Tuning a minibinder against a DUF1569 protein

The target, a DUF1569 domain-containing protein from Lishizhenia (possibly one domain of it): MKIYNDAYLTEVQERLDKLDTNTQPLWGKMNAPQMLAHLNATYTNSFSKDEKKNGFLMNFMLKKFVKPLVVGDKPYKKNIRTSPAFYIADEREFTKEKTELLANIEKVIQEGEASFEGKKSPNFGTLTAAEWNTLFDKHLQHHFAQFGI

The starting design, a 69-residue minibinder: SPNMPTEAEVEIGLRILKAQIRERKRLLKETPPDSELGKELQRQLEDYISAYFFVAVDYAGDEDPDYEF

Predicted starting complex, target first:
């Protein structure tokens, strides 16, 4: 789904209205507030102006294996365990995380598609606006499907 | 999607990532966790585990990968 317009924000709001703090996941170990915090972390990491300082081998592994998945058409597979780097284990407040997610989505819309064209990512170098769109939407759709919304 | 890795590249990639995880775990056993080096080794370990999960889950089809090796 295209993310750079108000229709996307409206769609996400309507789907989040089906979710509450007690909604159980169809797979995986995160609860609904932790899943929202996990999505929020992806937005905040992607808004960072600082490139992550990786060694040559890590950069090669990220570009060879991770980038094609993250910006490509192939859906993420279901996984029972979340990577430690992205795992949220502490208690999170549903209303706070929901409000923050909507604010992050609105921020992407307000910055606009042109500002994302050629924008540097923390781990993958510069991305096109279409690649950013896939990165954000594919991740959101995966975790919404995880919660049946 | 452009330039998806082959099955052979995935297998090699998993072996490389496992070796990097094992090496950071080994070095951390000898390094104070609150030192500058210990903090950097922990960050690198977490990054390699994360990359390992992407390759194991999404390319190799491992729905519950283990990184305790």
């Amino acid at each position: 789904m295209k993310i750079y317009n108000d229709a996307y924000l409206t769609e996400v709001q309507e789907r989040l209205d089906k979710l509450d703090t007690n909604t159980q996941p169809l797979w995986g170990k995160m609860n609904a507030p932790q899943m929202l915090a996990h999505l929020n972390a992806t937005y905040t990491n992607s808004f960072s102006k600082d490139e992550k300082k990786n060694g040559f081998l890590m950069n090669f592994m990220l570009k060879k294996f991770v980038k094609p998945l993250v910006v490509g058409d192939k859906p993420y597979k279901k996984n029972i365990r979340t990577s430690p780097a992205f795992y949220i284990a502490d208690e999170r407040e549903f209303t706070k995380e929901k409000t923050e997610l909507l604010a992050n989505i609105e921020k992407v819309i307000q910055e606009g598609e042109a500002s994302f064209e050629g924008k540097k990512s923390p781990n993958f170098g510069t991305l096109t606006a279409a690649e950013w769109n896939t990165l954000f939407d594919k991740h959101l759709q995966h975790h919404f499907a995880q919660f049946g919304i | 999607s452009p330039n998806m890795p082959t099955e052979a590249e995935v297998e090699i990639g998993l072996r490389i990532l496992k070796a990097q995880i094992r090496e950071r775990k080994r070095l951390l056993k000898e390094t104070p966790p609150d030192s500058e080096l210990g903090k950097e080794l922990q960050r690198q370990l977490e990054d390699y585990i994360s990359a390992y999960f992407f390759v194991a889950v999404d390319y190799a089809g491992d729905e519950d990968p283990d990184y305790e090796f």

The site on the target has a greasy helical stretch, including L57, M58, M61, F65, V66, L69 and V70, and beside it a loop carrying K74, Y76, K77, N79, R81 and S83. The binder's first helix lies against the target's L57 and M61, while its second helix and the following loop reach across the rest. All structures and binding outcomes here are computed, not measured. Each mutant is built on the working design, the best so far, and compared with it.

What happens when the binder takes L17R and F53Y? Predicted affinity falls sharply. Binder L17, in the first helix, lay against target M61, and F53, in the second, covered the target's R81 to P84. The mutant has no reliable placement, so its contacts cannot be read. A charge beside methionine is a plausible cost, but the two substitutions cannot be separated.

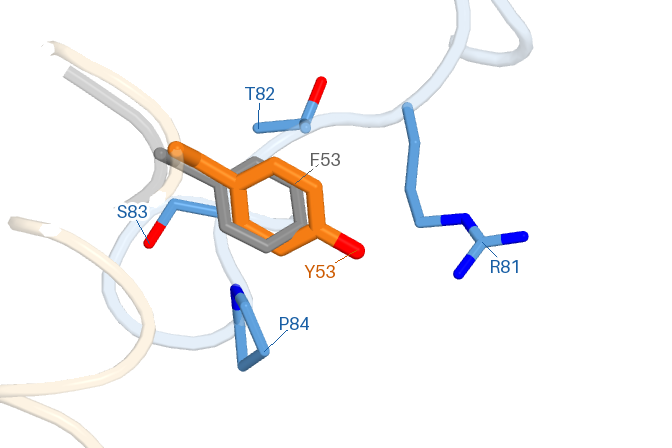
F53Y laid onto the earlier pose near target R81 to P84, with the old side chain gray, the new one orange and target residues blue. In every panel, a dashed line is a polar contact in that particular model; the text counts only contacts that most of the models share.

How do I16Y and P65E fare? The modelled interaction gets much weaker. Binder I16 rested on target L57 and M61, whereas P65, in the binder's loop, only grazed target R81. The prediction settles on no trustworthy arrangement. Tyrosine may be too bulky for the isoleucine's place, though losing the rigid proline could also matter.

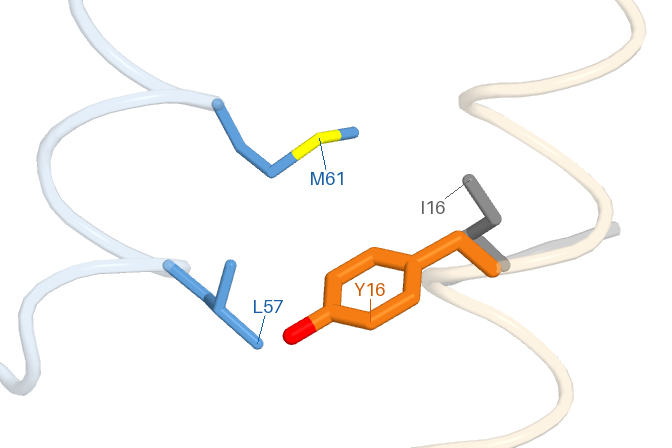
I16Y beside target L57 and M61.

What about D47S and D58I, both in the second helix? This mutant comes out behind in the prediction. Serine gives up a salt bridge to target K52 and only brushes M58. Isoleucine keeps target L69 and reaches I80, but loses the aspartate's contact with Y76 and its hydrogen bonds with K74 and K77. That edge of the target loop may prefer a polar partner.

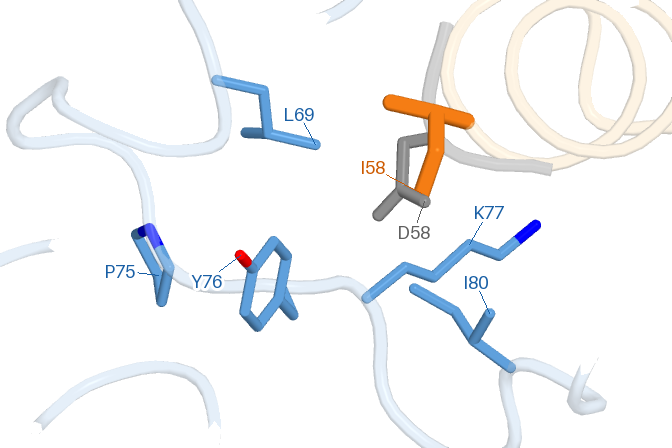
D58I with target L69, P75, Y76, K77 and I80.

What comes of S50A, Y59A and Y67T together? Predicted binding is stronger, and this becomes the working design. Binder position 50 stays at the fringe of target S83, A85 and F86. Y59 had lain against target F65 and L69, hydrogen-bonding to the F65 backbone, and Y67 against target P84; neither replacement makes a lasting contact. Meanwhile binder P5, F54 and V57 pick up target P68, Y76 and I80, respectively. Smaller side chains may let the binder settle differently, but the contacts do not clearly explain the gain.

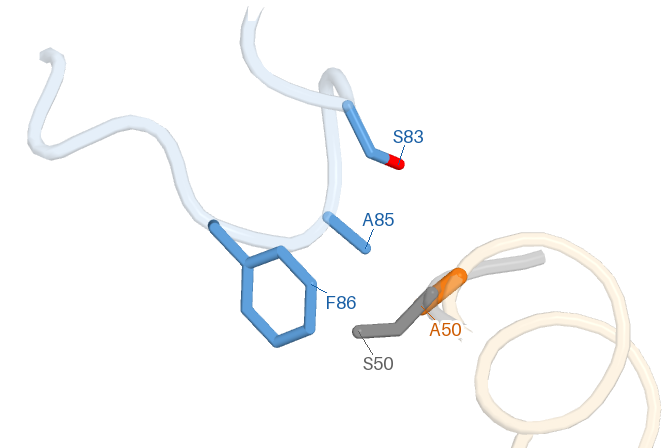
S50A near target S83, A85 and F86.

How does the design respond to E23K, D58N and G61D? Predicted affinity rises, and all three are carried forward. Binder position 23 has no persistent target contact before or after. N58 keeps target L69 and trades the aspartate's salt bridge with K74 for contact with Y76 and hydrogen bonds involving K74 and the K77 backbone. In the binder's loop, G61 offered only a backbone hydrogen bond to target K77, while D61 forms salt bridges with K74 and K77. The negative charge has in effect moved along the chain, perhaps to a better spot for these lysines.

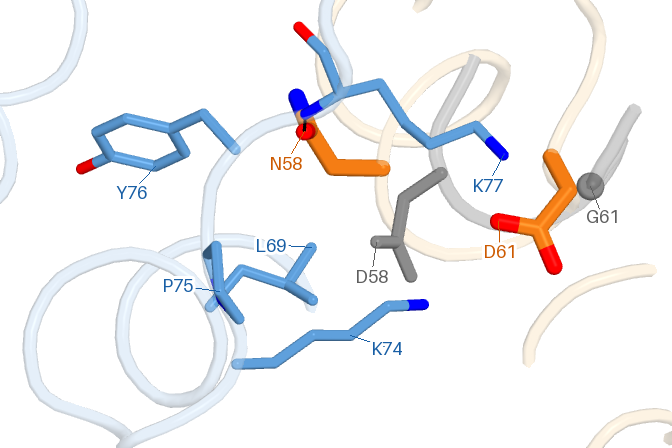
D58N and G61D with target L69 and K74 to K77.

Where do F53H, F54L and A59T leave things? The mutant scores below the working design. Histidine keeps only S83 of the target's R81 to P84 stretch. Binder F54 had reached target V66, L69, V70 and Y76, and leucine retains just Y76. Threonine loosens the contact that A59 had by now made with target L69. A less well filled hydrophobic patch is one likely cost.

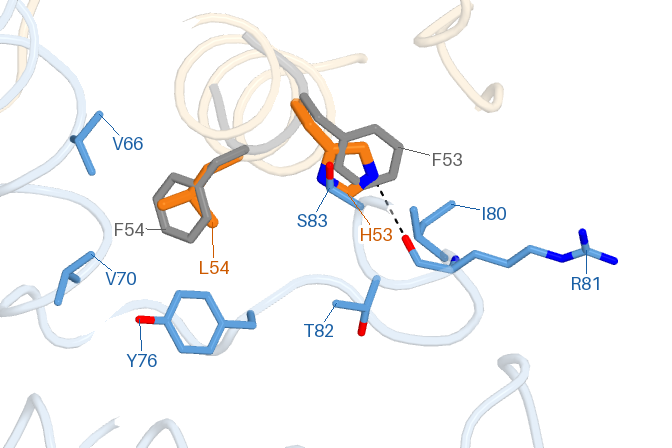
F53H and F54L with target V66, V70, Y76 and I80 to S83.

What do two arginines, M4R and F53R, do? Predicted binding is about the same, and the working design stays. Near the binder's N-terminus, M4 touched target P68 and L69; arginine keeps L69 but brings its charge close to the positive K74. R53 leaves the target's R81 to P84 for F86. Position 53 seems able to change partners at little net cost.

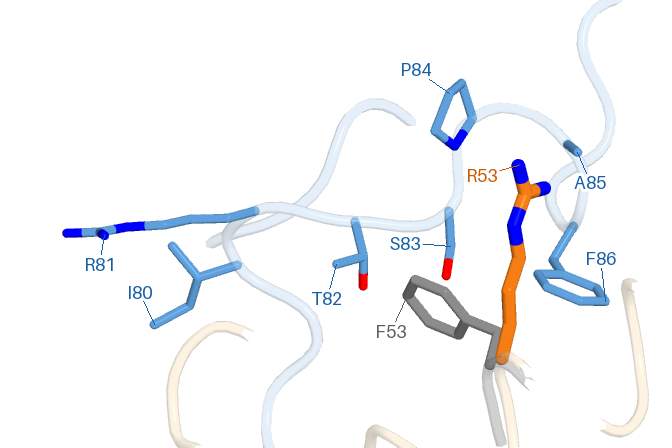
F53R beside target I80 to F86.

What is the effect of L17Y and A51S? The modelled interaction gets stronger, making this the new working design. Binder Y17 meets target M61 as leucine did, and aromatic rings generally sit well against methionine. In the second helix, A51 had no regular partner, while S51 lightly touches target M58, L62 and V66. Both may fill the interface a little more, though the contacts change too little to say which helps.

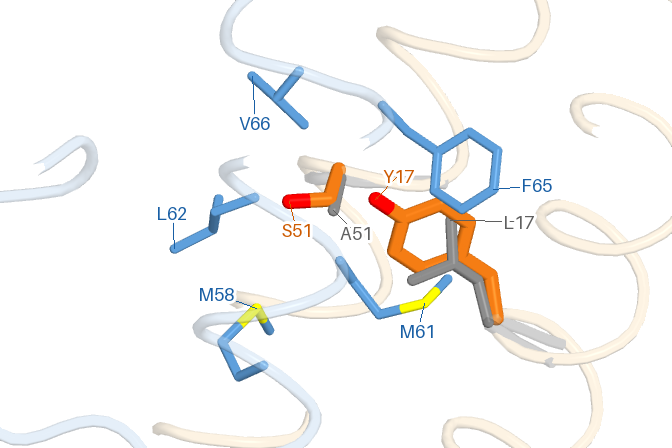
L17Y and A51S with target M58, M61, L62, F65 and V66.

And if the binder takes I16V, V57P and P65S? Predicted affinity falls. V16 still reaches target L57 and M61. Position 57 exchanges its packing against target K77 for a backbone hydrogen bond to it, and S65 loses the proline's backbone hydrogen bond to target R81, merely skimming N79. The binder shifts, and its M4 and N58 both leave target L69. A proline in the second helix could be responsible, since it cannot donate the usual helical hydrogen bond.

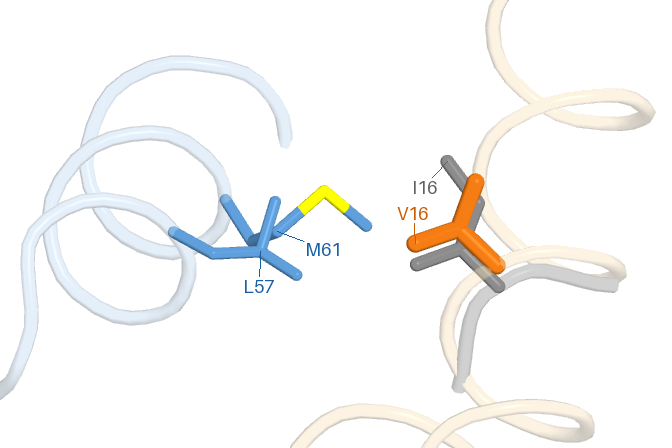
I16V beside target L57 and M61.

How do D47G and D64E compare? They come out about level in the prediction and are not kept. G47 drops the salt bridge to target K52 and sits at the edge of M58. E64, in the binder's loop, keeps the aspartate's charge but loses its salt bridge to target R81. Neither pairing looks essential, perhaps because water competes well for surface charges.

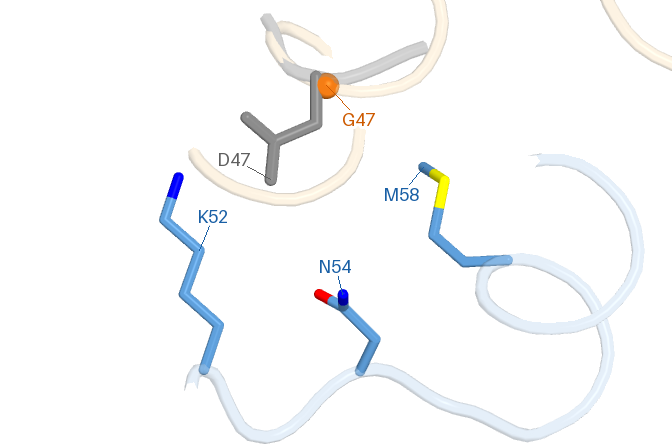
D47G near target K52, N54 and M58.

What follows from I16A, A59V and E63L? Predicted binding is far weaker. Binder A16 keeps target M61 but no longer reaches L57. V59 touches target L69 just as alanine did, and L63 loses the glutamate's faint contact with target N79. The salt bridge from binder D64 to target R81 also goes. Thinner packing at 16 and a greasy side chain without a partner at 63 may both contribute.

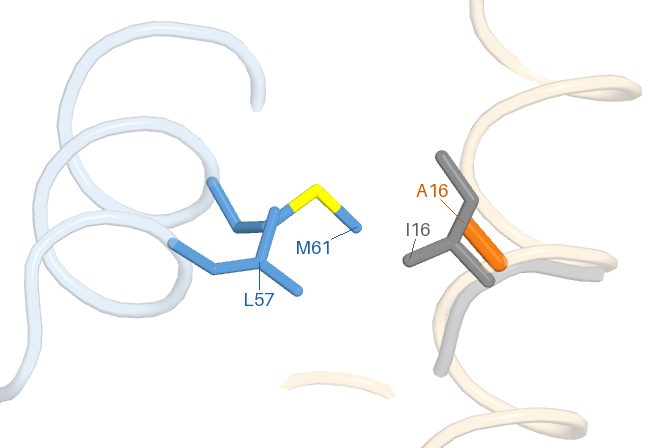
I16A beside target L57 and M61.

What if I16A comes with D47T and E63F instead? This mutant also scores below the working design, though less severely. Binder A16 now hardly reaches target M61, T47 swaps the salt bridge with target K52 for contact with M58, and F63 finds no stable partner. Binder Y17 gains target F65 and a hydrogen bond to the M61 backbone, which may soften the loss. Since both I16A mutants also put a hydrophobic residue at 63, the alanine's own cost remains uncertain.

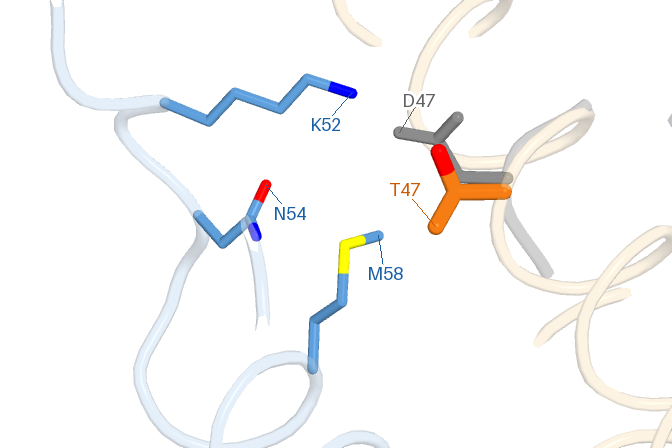
D47T near target K52, N54 and M58.

How does the prediction treat E9I and V55T? The modelled interaction weakens greatly. Binder E9, in the first helix, formed a salt bridge with target K64, and V55, in the second, sat against target F65. No dependable binding geometry emerges for the mutant. Isoleucine cannot pair with lysine's charge, and threonine brings a hydroxyl to a nonpolar contact, so either might be at fault.

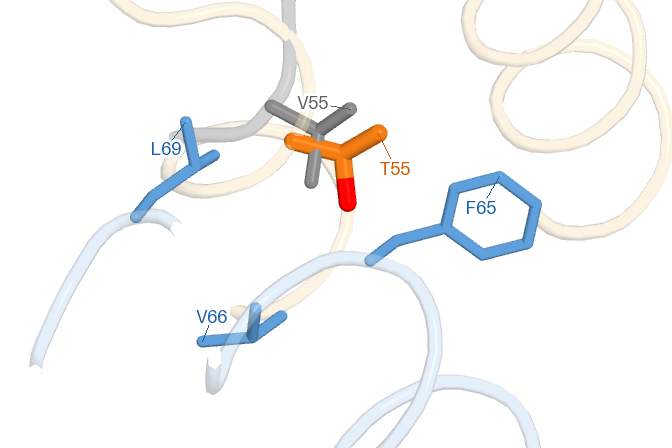
V55T laid onto the earlier pose near target F65, V66 and L69.

What do three leucines, Y17L, F53L and F54L, give? The mutant comes out far behind in the prediction. Binder L17 still meets target M61. F53 had been lying along target N79, R81 and S83, and leucine only grazes S83. L54 holds target L69 and Y76 but loses V66, V70 and F86. This suggests again that leucine cannot span the patch that phenylalanine covers at 54.

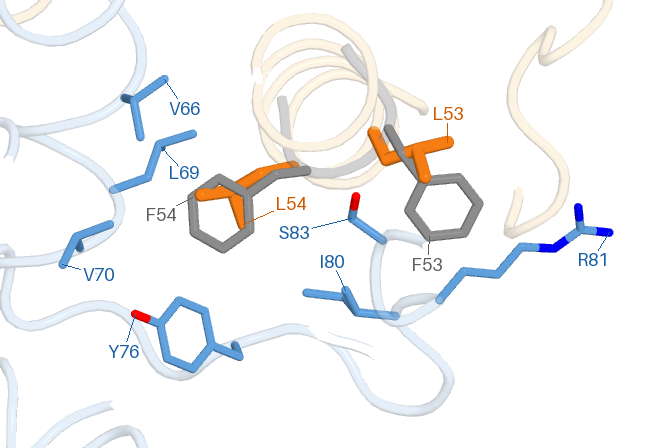
F54L and F53L with target V66, L69, V70, Y76, I80, R81 and S83.

What about the larger side chains of F54Y, V55I and A59F? Predicted affinity drops steeply. Of the phenylalanine's partners on the target, Y54 keeps only L69. Binder I55 adds target V66 to its contact with F65, and F59 stays on target L69. The tyrosine hydroxyl may be unwelcome in this greasy patch, or the added bulk at all three positions may crowd the second helix.

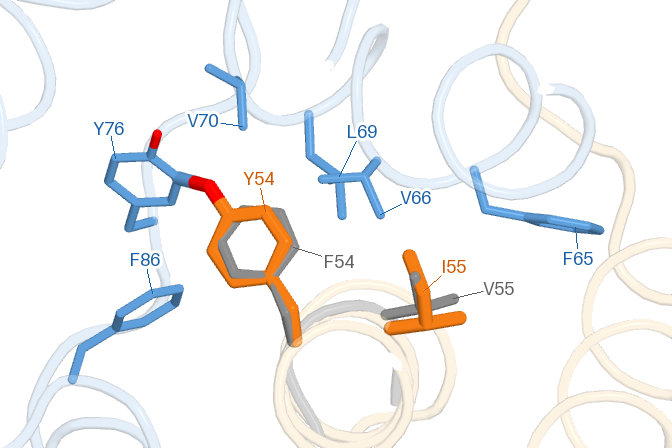
F54Y and V55I with target F65, V66, L69, V70, Y76 and F86.

How do F53H and T67Y play out? Predicted binding is essentially unchanged, so the working design stands. Binder H53 keeps only target S83, and Y67 also settles against S83, where threonine had just brushed R81. Binder E63 takes over the salt bridge to target K77 from D61. Histidine is tolerated here, which points to F54L or A59T in the earlier F53H mutant, unless Y67 is compensating.

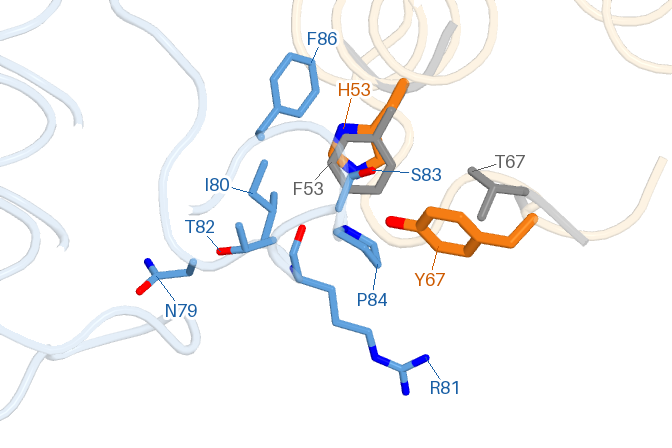
F53H and T67Y with target N79 to P84 and F86.

What happens with N3D, Y17D and F54Y? The mutant scores far below the working design. Binder N3 was only at the margin of target P68, but Y17 covered target M61 and F54 filled the patch around V66 and V70. The complex cannot be placed with confidence. A charge at 17 and a hydroxyl at 54 each appeared in earlier mutants with large predicted losses, and both add polarity against nonpolar surface.

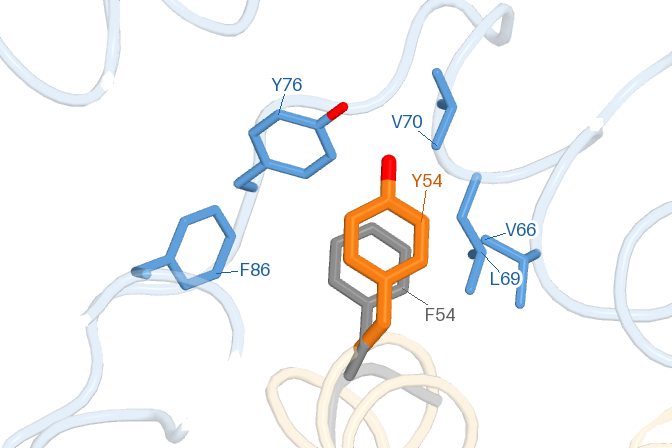
F54Y laid onto the earlier pose near target V66, L69, V70, Y76 and F86.

The best design overall carries L17Y, E23K, S50A, A51S, D58N, Y59A, G61D and Y67T. Its predicted binding is far stronger than the starting design's, and its interface is modelled with confidence.

The final sequence: SPNMPTEAEVEIGLRIYKAQIRKRKRLLKETPPDSELGKELQRQLEDYIASYFFVAVNAADDEDPDTEF

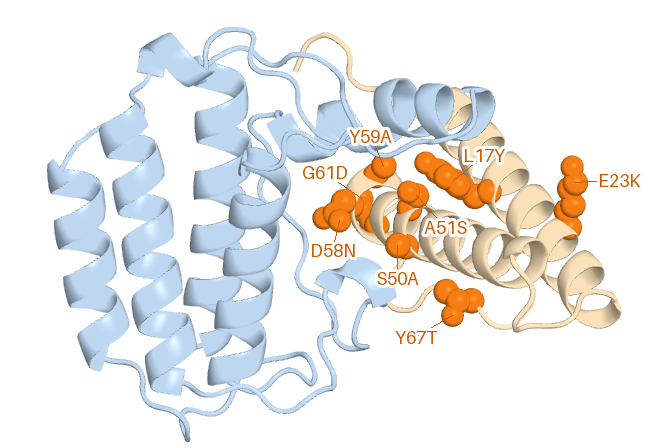
The final complex, with the target pale blue, the binder pale orange and side chains that differ from the start as orange spheres.

So what does this target want? Substitutions always came in groups, so each preference is an inference, but the predictions favor a closely fitted hydrophobic center. That means binder F54 against target V66, L69, V70, Y76 and F86, V55 against F65, I16 against L57 and M61, and tyrosine or leucine at 17 against M61. Every mutant that altered 16, 54 or 55 came out behind, whether the new side chain was larger, smaller or more polar.

Around that center, the predictions favor polar partners for the target's lysines: binder N58 and D61 at the K74 to K77 loop, and possibly E9 at K64. A small alanine suits binder position 59. There appears to be more freedom at 53, where arginine and histidine were tolerated, and in the salt bridges from binder D47 and D64. The predictions argue against a charge at 17, leucine or tyrosine at 54, proline at 57, and hydrophobic side chains at 63 that find nothing on the target to touch.